Scientist: The binder covers a face of beta strands on an S-protein homolog from Vitis, along with nearby loops and the end of the chain.

The target sequence is: MANHSLFSLALVIYFICAAEYVRSSNVNIELTNGLPEKYAAVPLDILIKSQTKAVDERVVKLGESIKWSVTPDSIYYVRGVLGNKFASVHGFEPGRDAGHATVFWLVKEDGFYLSYDNASWNKVEPWETE

The starting design, a 79-residue minibinder, is: MSEEWLRRLFKRNIKVFEGMLSPEQKEELFRKFAEFVEQHFAENGLEPASPDNPMANLTEEEKRNLYAAIFRFIFEELQ

Co-folded model of the target and the binder:
Amino acid sequence: MANHSLFSLALVIYFICAAEYVRSSNVNIELTNGLPEKYAAVPLDILIKSQTKAVDERVVKLGESIKWSVTPDSIYYVRGVLGNKFASVHGFEPGRDAGHATVFWLVKEDGFYLSYDNASWNKVEPWETE
Amino acid sequence: MSEEWLRRLFKRNIKVFEGMLSPEQKEELFRKFAEFVEQHFAENGLEPASPDNPMANLTEEEKRNLYAAIFRFIFEELQ
């Protein structure tokens, strides 16, 4: 009887502490321009929007990365513009990205790729034209 | 600009937001979008190449500016 009660209480305390830690952590977003060298003279324009902030616009040079932090409670929208092409993604999405300290984006010639370990990549969105 | 071209452009540009909009909201946003694109061309001295292919004569920089402006427009209307 006593052993079951102590085990159950310890498990509940563990989950409460783990849940509070995850909810208090900001999430890092890192986006890298991974385009091939023929794009060295083509600006990659990245636009970032949260619900509460104005659009933030940045040009990301070939091989360069930009980084920012988000509170993990809302969607952050990202648009890339490259020459005559654009693509938009959820740069952060609470359900999809929960539990990861960093969300990595890699911009490639065929679109946007997502990773949580900067090694295993999934294509999320192709480039669109007019 | 033809409505068919404007609807294709709109569809591509709102893909990431589409789940947030009812059909009625999407149609209302489209009408404002169409006016915005026409106004953007006028304000920036851009001439549509043809009704069905208005962007054909735009430079890459002009296209880039349009796509960035569309992104900002969508959030201003959804606020």

Colleague: It meets that surface mainly through its first and third helices. All the structures and outcomes here are computed predictions, untested by experiment.

Scientist: In the binder's third helix, Phe75 rests against the target's Lys49 and Tyr77. Is F75L predicted to improve on the start?

Colleague: Yes, it is a predicted improvement and becomes the current lead. Leucine reaches the same two residues, so an aromatic ring seems unnecessary here. The backbone of binder Asn13 loses a hydrogen bond to target Arg79, and the contacts don't explain the gain.

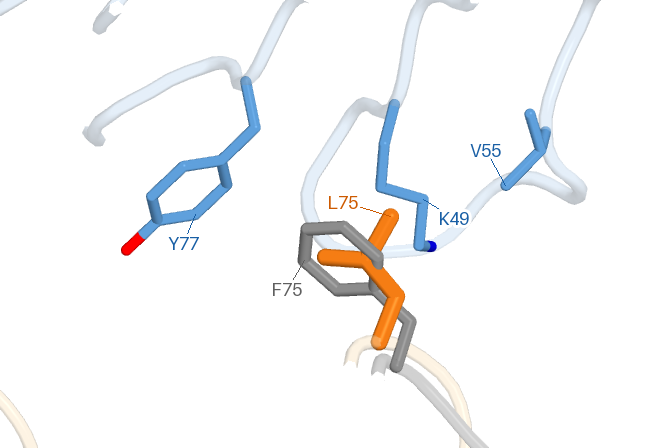
F75L beside target Lys49, Val55 and Tyr77, with the old side chain gray, the new one orange and target residues blue. Here and below, any dashes link polar atoms that lie close in one sampled model; only those that persist from model to model count as bonds in the text.

Scientist: Asn13, in the binder's first helix, hydrogen-bonds to target Arg79 and touches target Phe86. Would N13V mature affinity?

Colleague: No, it sharply erodes predicted affinity, and no reliable bound arrangement emerges. Valine has no amide to bond with the arginine, which may be the main loss.

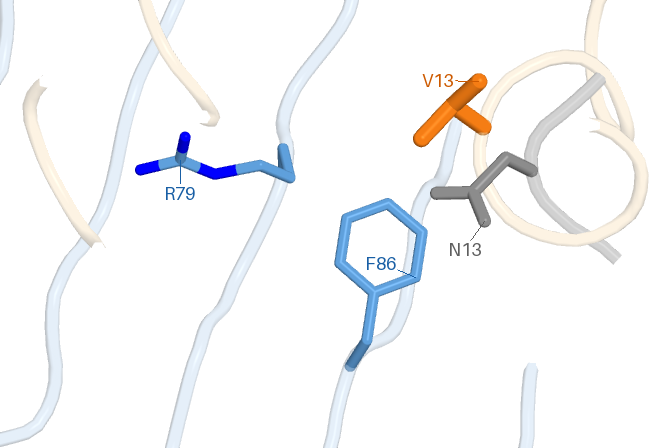
N13V with target Arg79 and Phe86.

Scientist: Phe71, in the binder's third helix, sits against target Leu47, Tyr77, Val78 and Arg79. Does F71K help, hurt or make no difference?

Colleague: It is predicted to hurt badly, leaving the binder's placement uncertain. Putting a flexible, positively charged chain beside the target's arginine probably sacrifices packing and adds repulsion.

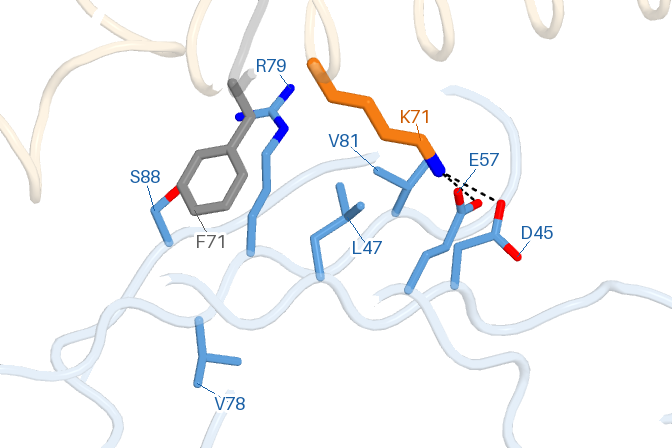
F71K among target residues including Leu47, Val78 and Arg79.

Scientist: F71Y adds a hydroxyl to the ring lying on that same patch. Is it worth pursuing?

Colleague: No, it is expected to bind far worse. Tyrosine keeps those neighbors, reaches target Val55 and hydrogen-bonds to the backbone of target Tyr77 and Val78. These added contacts don't account for the drop, though burying a hydroxyl may cost more than its bonds repay.

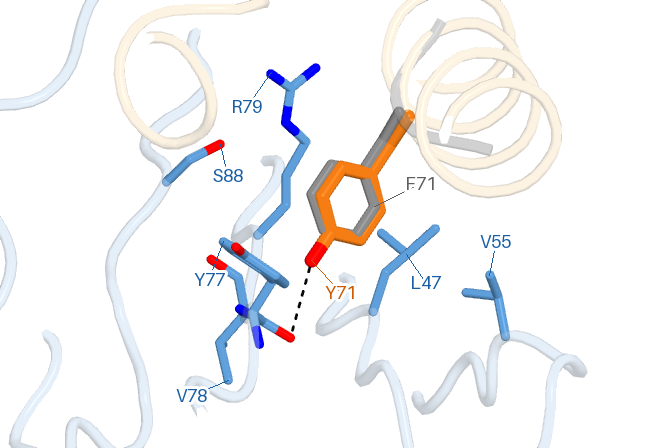
F71Y with target Leu47, Val55, Tyr77, Val78 and Arg79.

Scientist: Tyr67, also in the binder's third helix, lies against target Val81, Lys85 and Phe86. Its backbone bonds to target Arg79, and its hydroxyl to the backbone of target Glu130. Is Y67L predicted to bind more strongly?

Colleague: No, much more weakly in the model. Leucine keeps the backbone bond and still touches target Val81 and Phe86, but loses Lys85 and Glu130. It may lack the reach and flat surface this site favors.

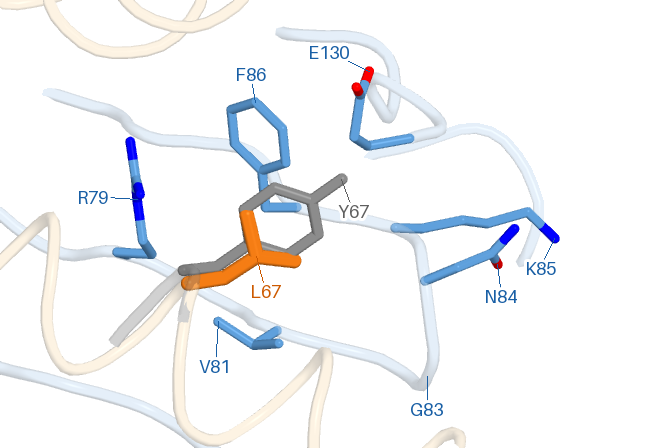
Y67L with target Arg79, Val81, Lys85, Phe86 and Glu130.

Scientist: Trp5, in the binder's first helix, only grazes target Glu130. Does W5H improve on the current lead?

Colleague: No, it is a large predicted step backward, with no dependable placement on the target. So faint a contact can't explain that. Perhaps the bulky tryptophan supports the binder's own fold.

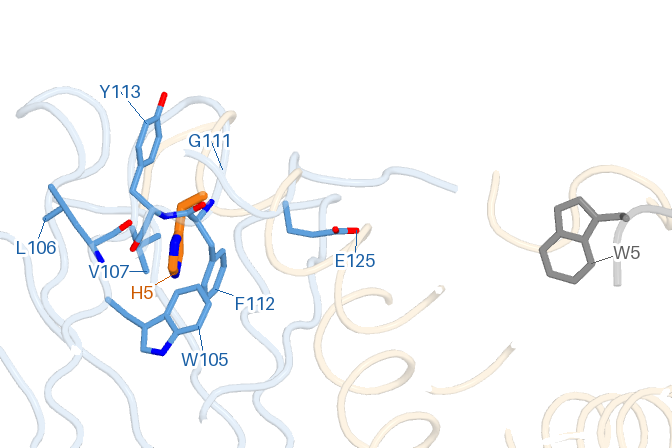
W5H overlaid on the current lead's pose, with target residues including Trp105, Phe112 and Tyr113.

Scientist: Asn53, in a binder loop, also just brushes target Glu130. Would N53L count as affinity-maturing?

Colleague: No, predicted affinity stays about flat, and the change isn't kept. Leucine makes no lasting contact with the target, suggesting that this position contributes little to the interface.

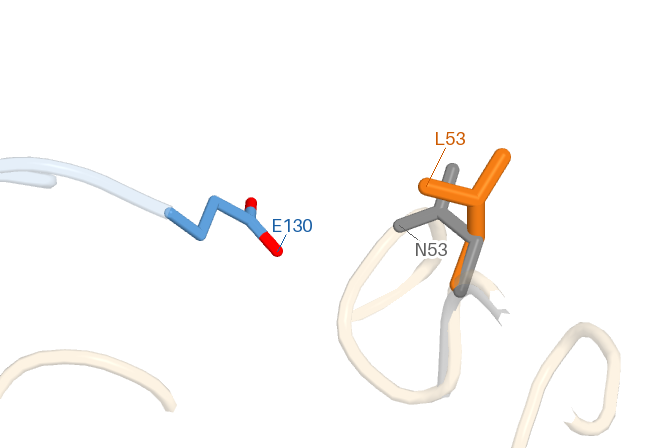
N53L with target Glu130.

Scientist: How would you rate Y67I, which replaces the binder ring lying across target Val81, Lys85 and Phe86?

Colleague: It hurts greatly in the prediction. Isoleucine touches target Arg79, Val81 and Phe86 and keeps its backbone bond, while binder Asn13 regains its own. As with leucine, target Lys85 and Glu130 drop away, so a branched hydrocarbon seems a poor substitute for the ring.

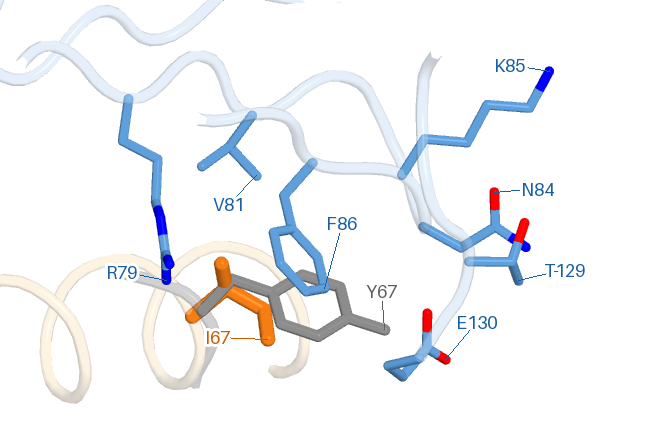
Y67I with target Arg79, Val81, Lys85, Phe86 and Glu130.

Scientist: Val16, in the binder's first helix, nestles against target Tyr77, Ser88, Val89 and His90, with a backbone hydrogen bond to that histidine. Is V16I worth pursuing?

Colleague: Not for binding, which is predicted to be about unchanged, so valine stays. Isoleucine keeps the bond and most neighbors, but no longer packs against target His90. Binder Tyr67 also loses its bond to target Glu130. There appears to be room for an extra carbon but no reward for it.

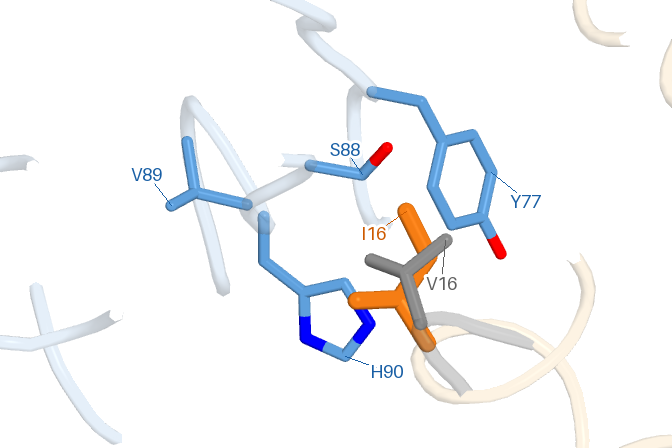
V16I with target Tyr77, Ser88, Val89 and His90.

Scientist: V16P puts proline in place of that valine, on the same patch. Is it predicted to bind more strongly?

Colleague: No, its modelled binding is weaker. The backbone bond to target His90 survives and binder Asn13 regains its backbone bond, but packing shrinks to target Tyr77 and Ser88. Proline probably covers the patch less well, and it may strain the helix because it lacks a backbone amide hydrogen.

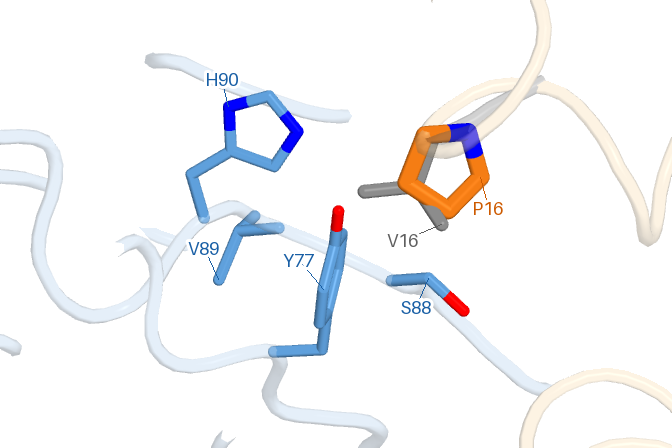
V16P with target Tyr77, Ser88, Val89 and His90.

Scientist: W5N replaces the binder tryptophan that skims target Glu130. Is that an improvement on the current lead?

Colleague: No, the prediction is a long step backward, and the binder has no convincing position on the target. Again the contacts offer no explanation. Both histidine and asparagine are smaller and more polar than tryptophan, which fits a structural role for the large ring.

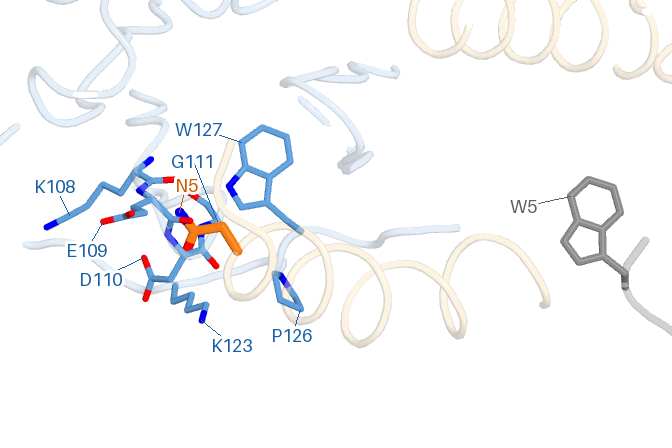
W5N overlaid on the current lead's pose, with target residues including Lys108, Glu109 and Trp127.

Scientist: Would Y67N mature affinity? It puts a small amide where the binder's ring meets target Val81, Lys85 and Phe86.

Colleague: No, it erodes computed affinity. Asparagine keeps the backbone bond and contact with target Val81 and Phe86, but loses Lys85 and Glu130. Elsewhere, binder Arg64 gains a salt bridge to target Asp45, and binder Glu60 leaves target Gly83. The setback is milder than with leucine or isoleucine, so tyrosine's shape may matter more than simple hydrophobicity.

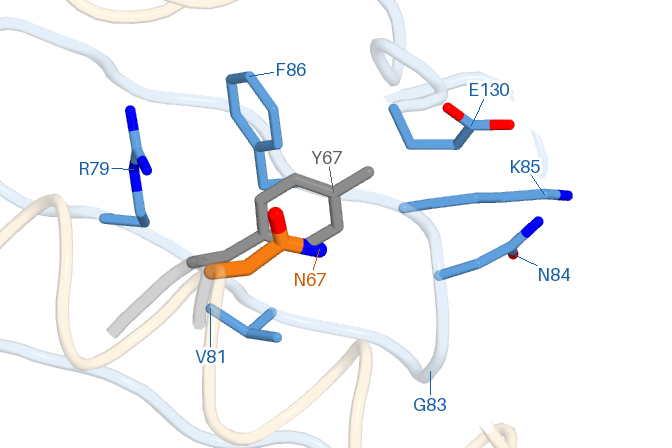
Y67N with target Arg79, Val81, Gly83, Lys85 and Phe86.

Scientist: Ala68, in the binder's third helix, touches target Leu47. Is A68Y helpful, harmful or neutral?

Colleague: Very harmful, by the prediction. Tyrosine still touches only that leucine. Binder Arg64 gains a salt bridge to target Asp45 and binder Tyr67 reaches target Asn84, but binder Arg72 loses its bridge to target Glu57. The rigid ring may crowd this part of the interface.

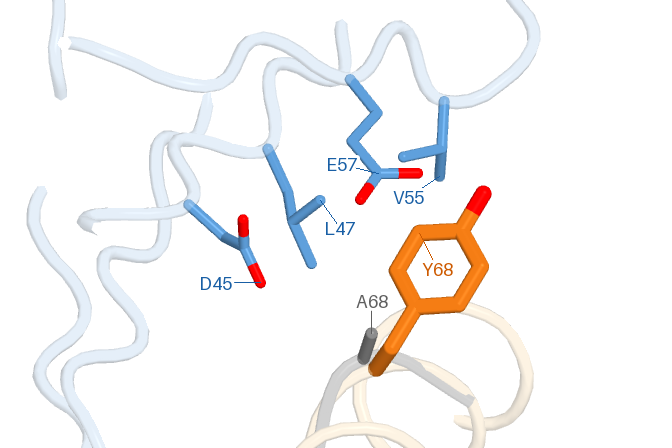
A68Y with target Asp45, Leu47, Val55 and Glu57.

Scientist: F71L changes the binder residue resting on target Leu47, Tyr77, Val78 and Arg79. Is it worth pursuing for binding?

Colleague: No, it is predicted to bind far worse, with no trustworthy pose. Taken with lysine and tyrosine, that suggests the site favors a ring that is both flat and wholly nonpolar.

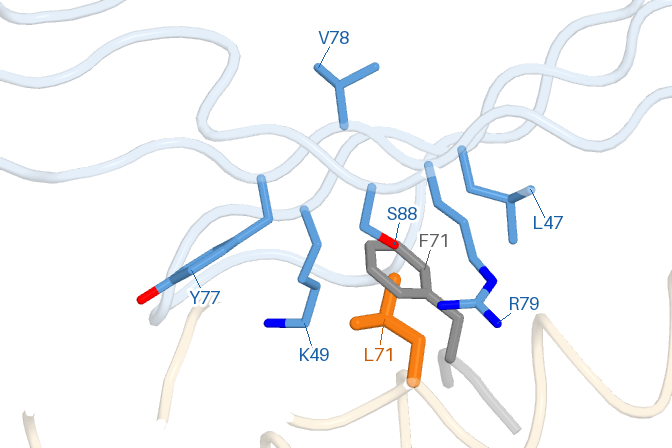
F71L with target Leu47, Tyr77, Val78 and Arg79.

Scientist: A68K puts lysine in place of the binder alanine touching target Leu47. Is it predicted to bind more strongly?

Colleague: Yes, its modelled binding is stronger, and it becomes the current lead, carrying F75L with it. Lysine lies along target Asp45, Leu47, Glu57 and Val81, forming salt bridges with both acids. Unlike tyrosine, its flexible chain can probably follow the nonpolar surface and deliver a charge between them. Binder Arg64 also bridges to target Asp45, and binder Asn13 regains its backbone bond. Binder Tyr67 loses its bond to target Glu130, so that bond looks dispensable.

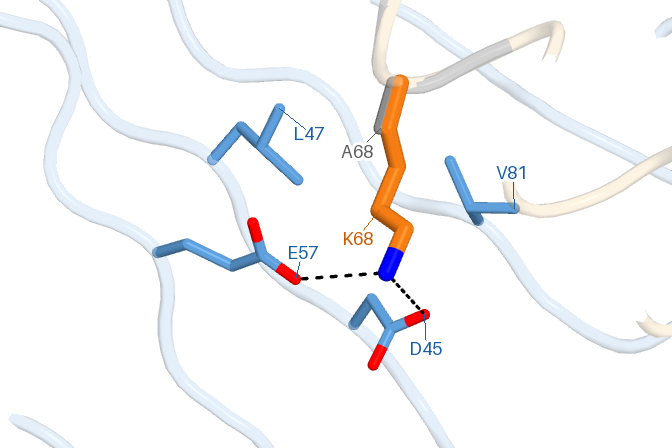
A68K with target Asp45, Leu47, Glu57 and Val81.

Scientist: Arg12, in the binder's first helix, leans on target Glu128 and bonds to the backbone of target Thr129. What does R12K do to the interaction?

Colleague: Nothing notable: the predicted interaction holds, and arginine stays. Lysine bonds to the backbone of target Thr129 and Glu130 but leaves Glu128. That terminal Glu130 gains contacts with binder Leu9 and Tyr67 and loses a salt bridge with binder Lys63, while binder Asn13 loses its backbone bond. The trades seem to cancel.

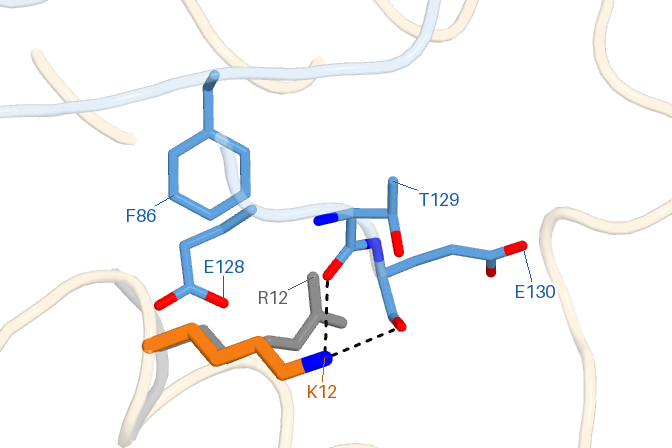
R12K with target Phe86, Glu128, Thr129 and Glu130.

Scientist: Binder Asn13 now bonds to target Arg79 through both backbone and side chain, and touches target Phe86. Does N13G improve on the current lead?

Colleague: No, it is a major predicted step backward. Only the backbone bond remains at that position. Binder Arg12 swaps its packing on target Glu128 for salt bridges to target Glu128 and Glu130, and the latter gains a bond from binder Tyr67 but loses its bridge to binder Lys63. Apparently none of this replaces the amide, and glycine may also loosen the helix.

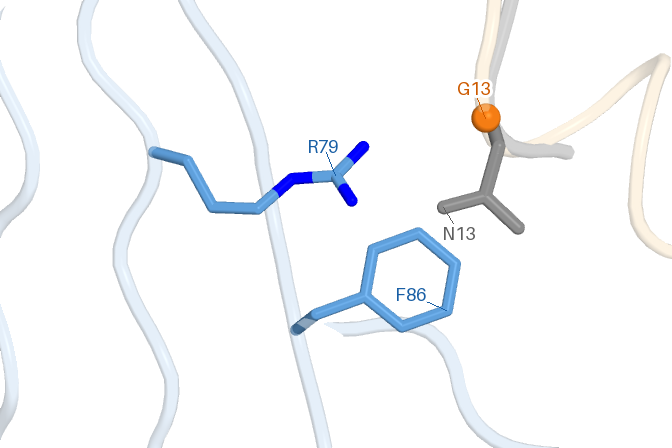
N13G with target Arg79 and Phe86.

Scientist: Would N13L, at that same spot beside target Arg79 and Phe86, be affinity-maturing?

Colleague: No, expected affinity falls steeply. Leucine still touches target Phe86 but makes neither bond to Arg79, and the binder shifts. Binder Tyr67 loses its backbone bond to that arginine too, binder Arg12 its packing on target Glu128, and binder Lys63 its bridge to target Glu130. Valine, glycine and leucine all lack the amide, which points to its hydrogen bond as an anchor.

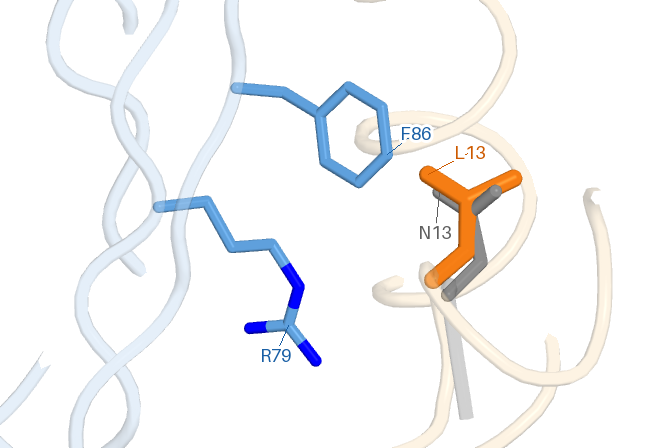
N13L with target Arg79 and Phe86.

Scientist: Which design comes out best overall?

Colleague: The one carrying F75L and A68K. It is predicted to bind far better than the start, with a confidently modelled interface.

Its sequence is: MSEEWLRRLFKRNIKVFEGMLSPEQKEELFRKFAEFVEQHFAENGLEPASPDNPMANLTEEEKRNLYKAIFRFILEELQ

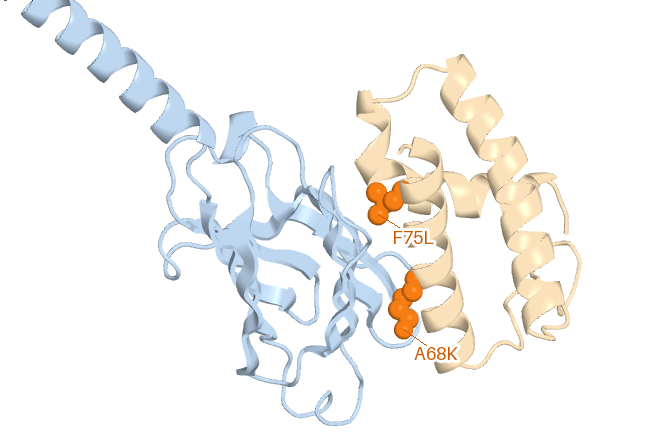
The whole final complex, with the target pale blue, the binder pale orange and the binder's changed side chains, Leu75 and Lys68, as orange spheres.

Scientist: So what does this target want from a binder?

Colleague: The predictions favor an interface built around target Arg79. On the binder, that means the amide of Asn13 bonding to it, the plain ring of Phe71 beside it, and Tyr67 spread over target Val81, Lys85 and Phe86. They also favor a flexible positive side chain at binder position 68, between target Asp45 and Glu57, and leucine over phenylalanine at 75. Binder position 16 accepts valine or isoleucine, 12 accepts arginine or lysine, and 53 tolerates leucine.

In the binder, they argue against removing the amide at 13, placing proline at 16 or a bulky ring at 68, giving up the ring at 67 or 71, or adding even a hydroxyl at 71. They also favor keeping the binder's Trp5, although it hardly meets the target.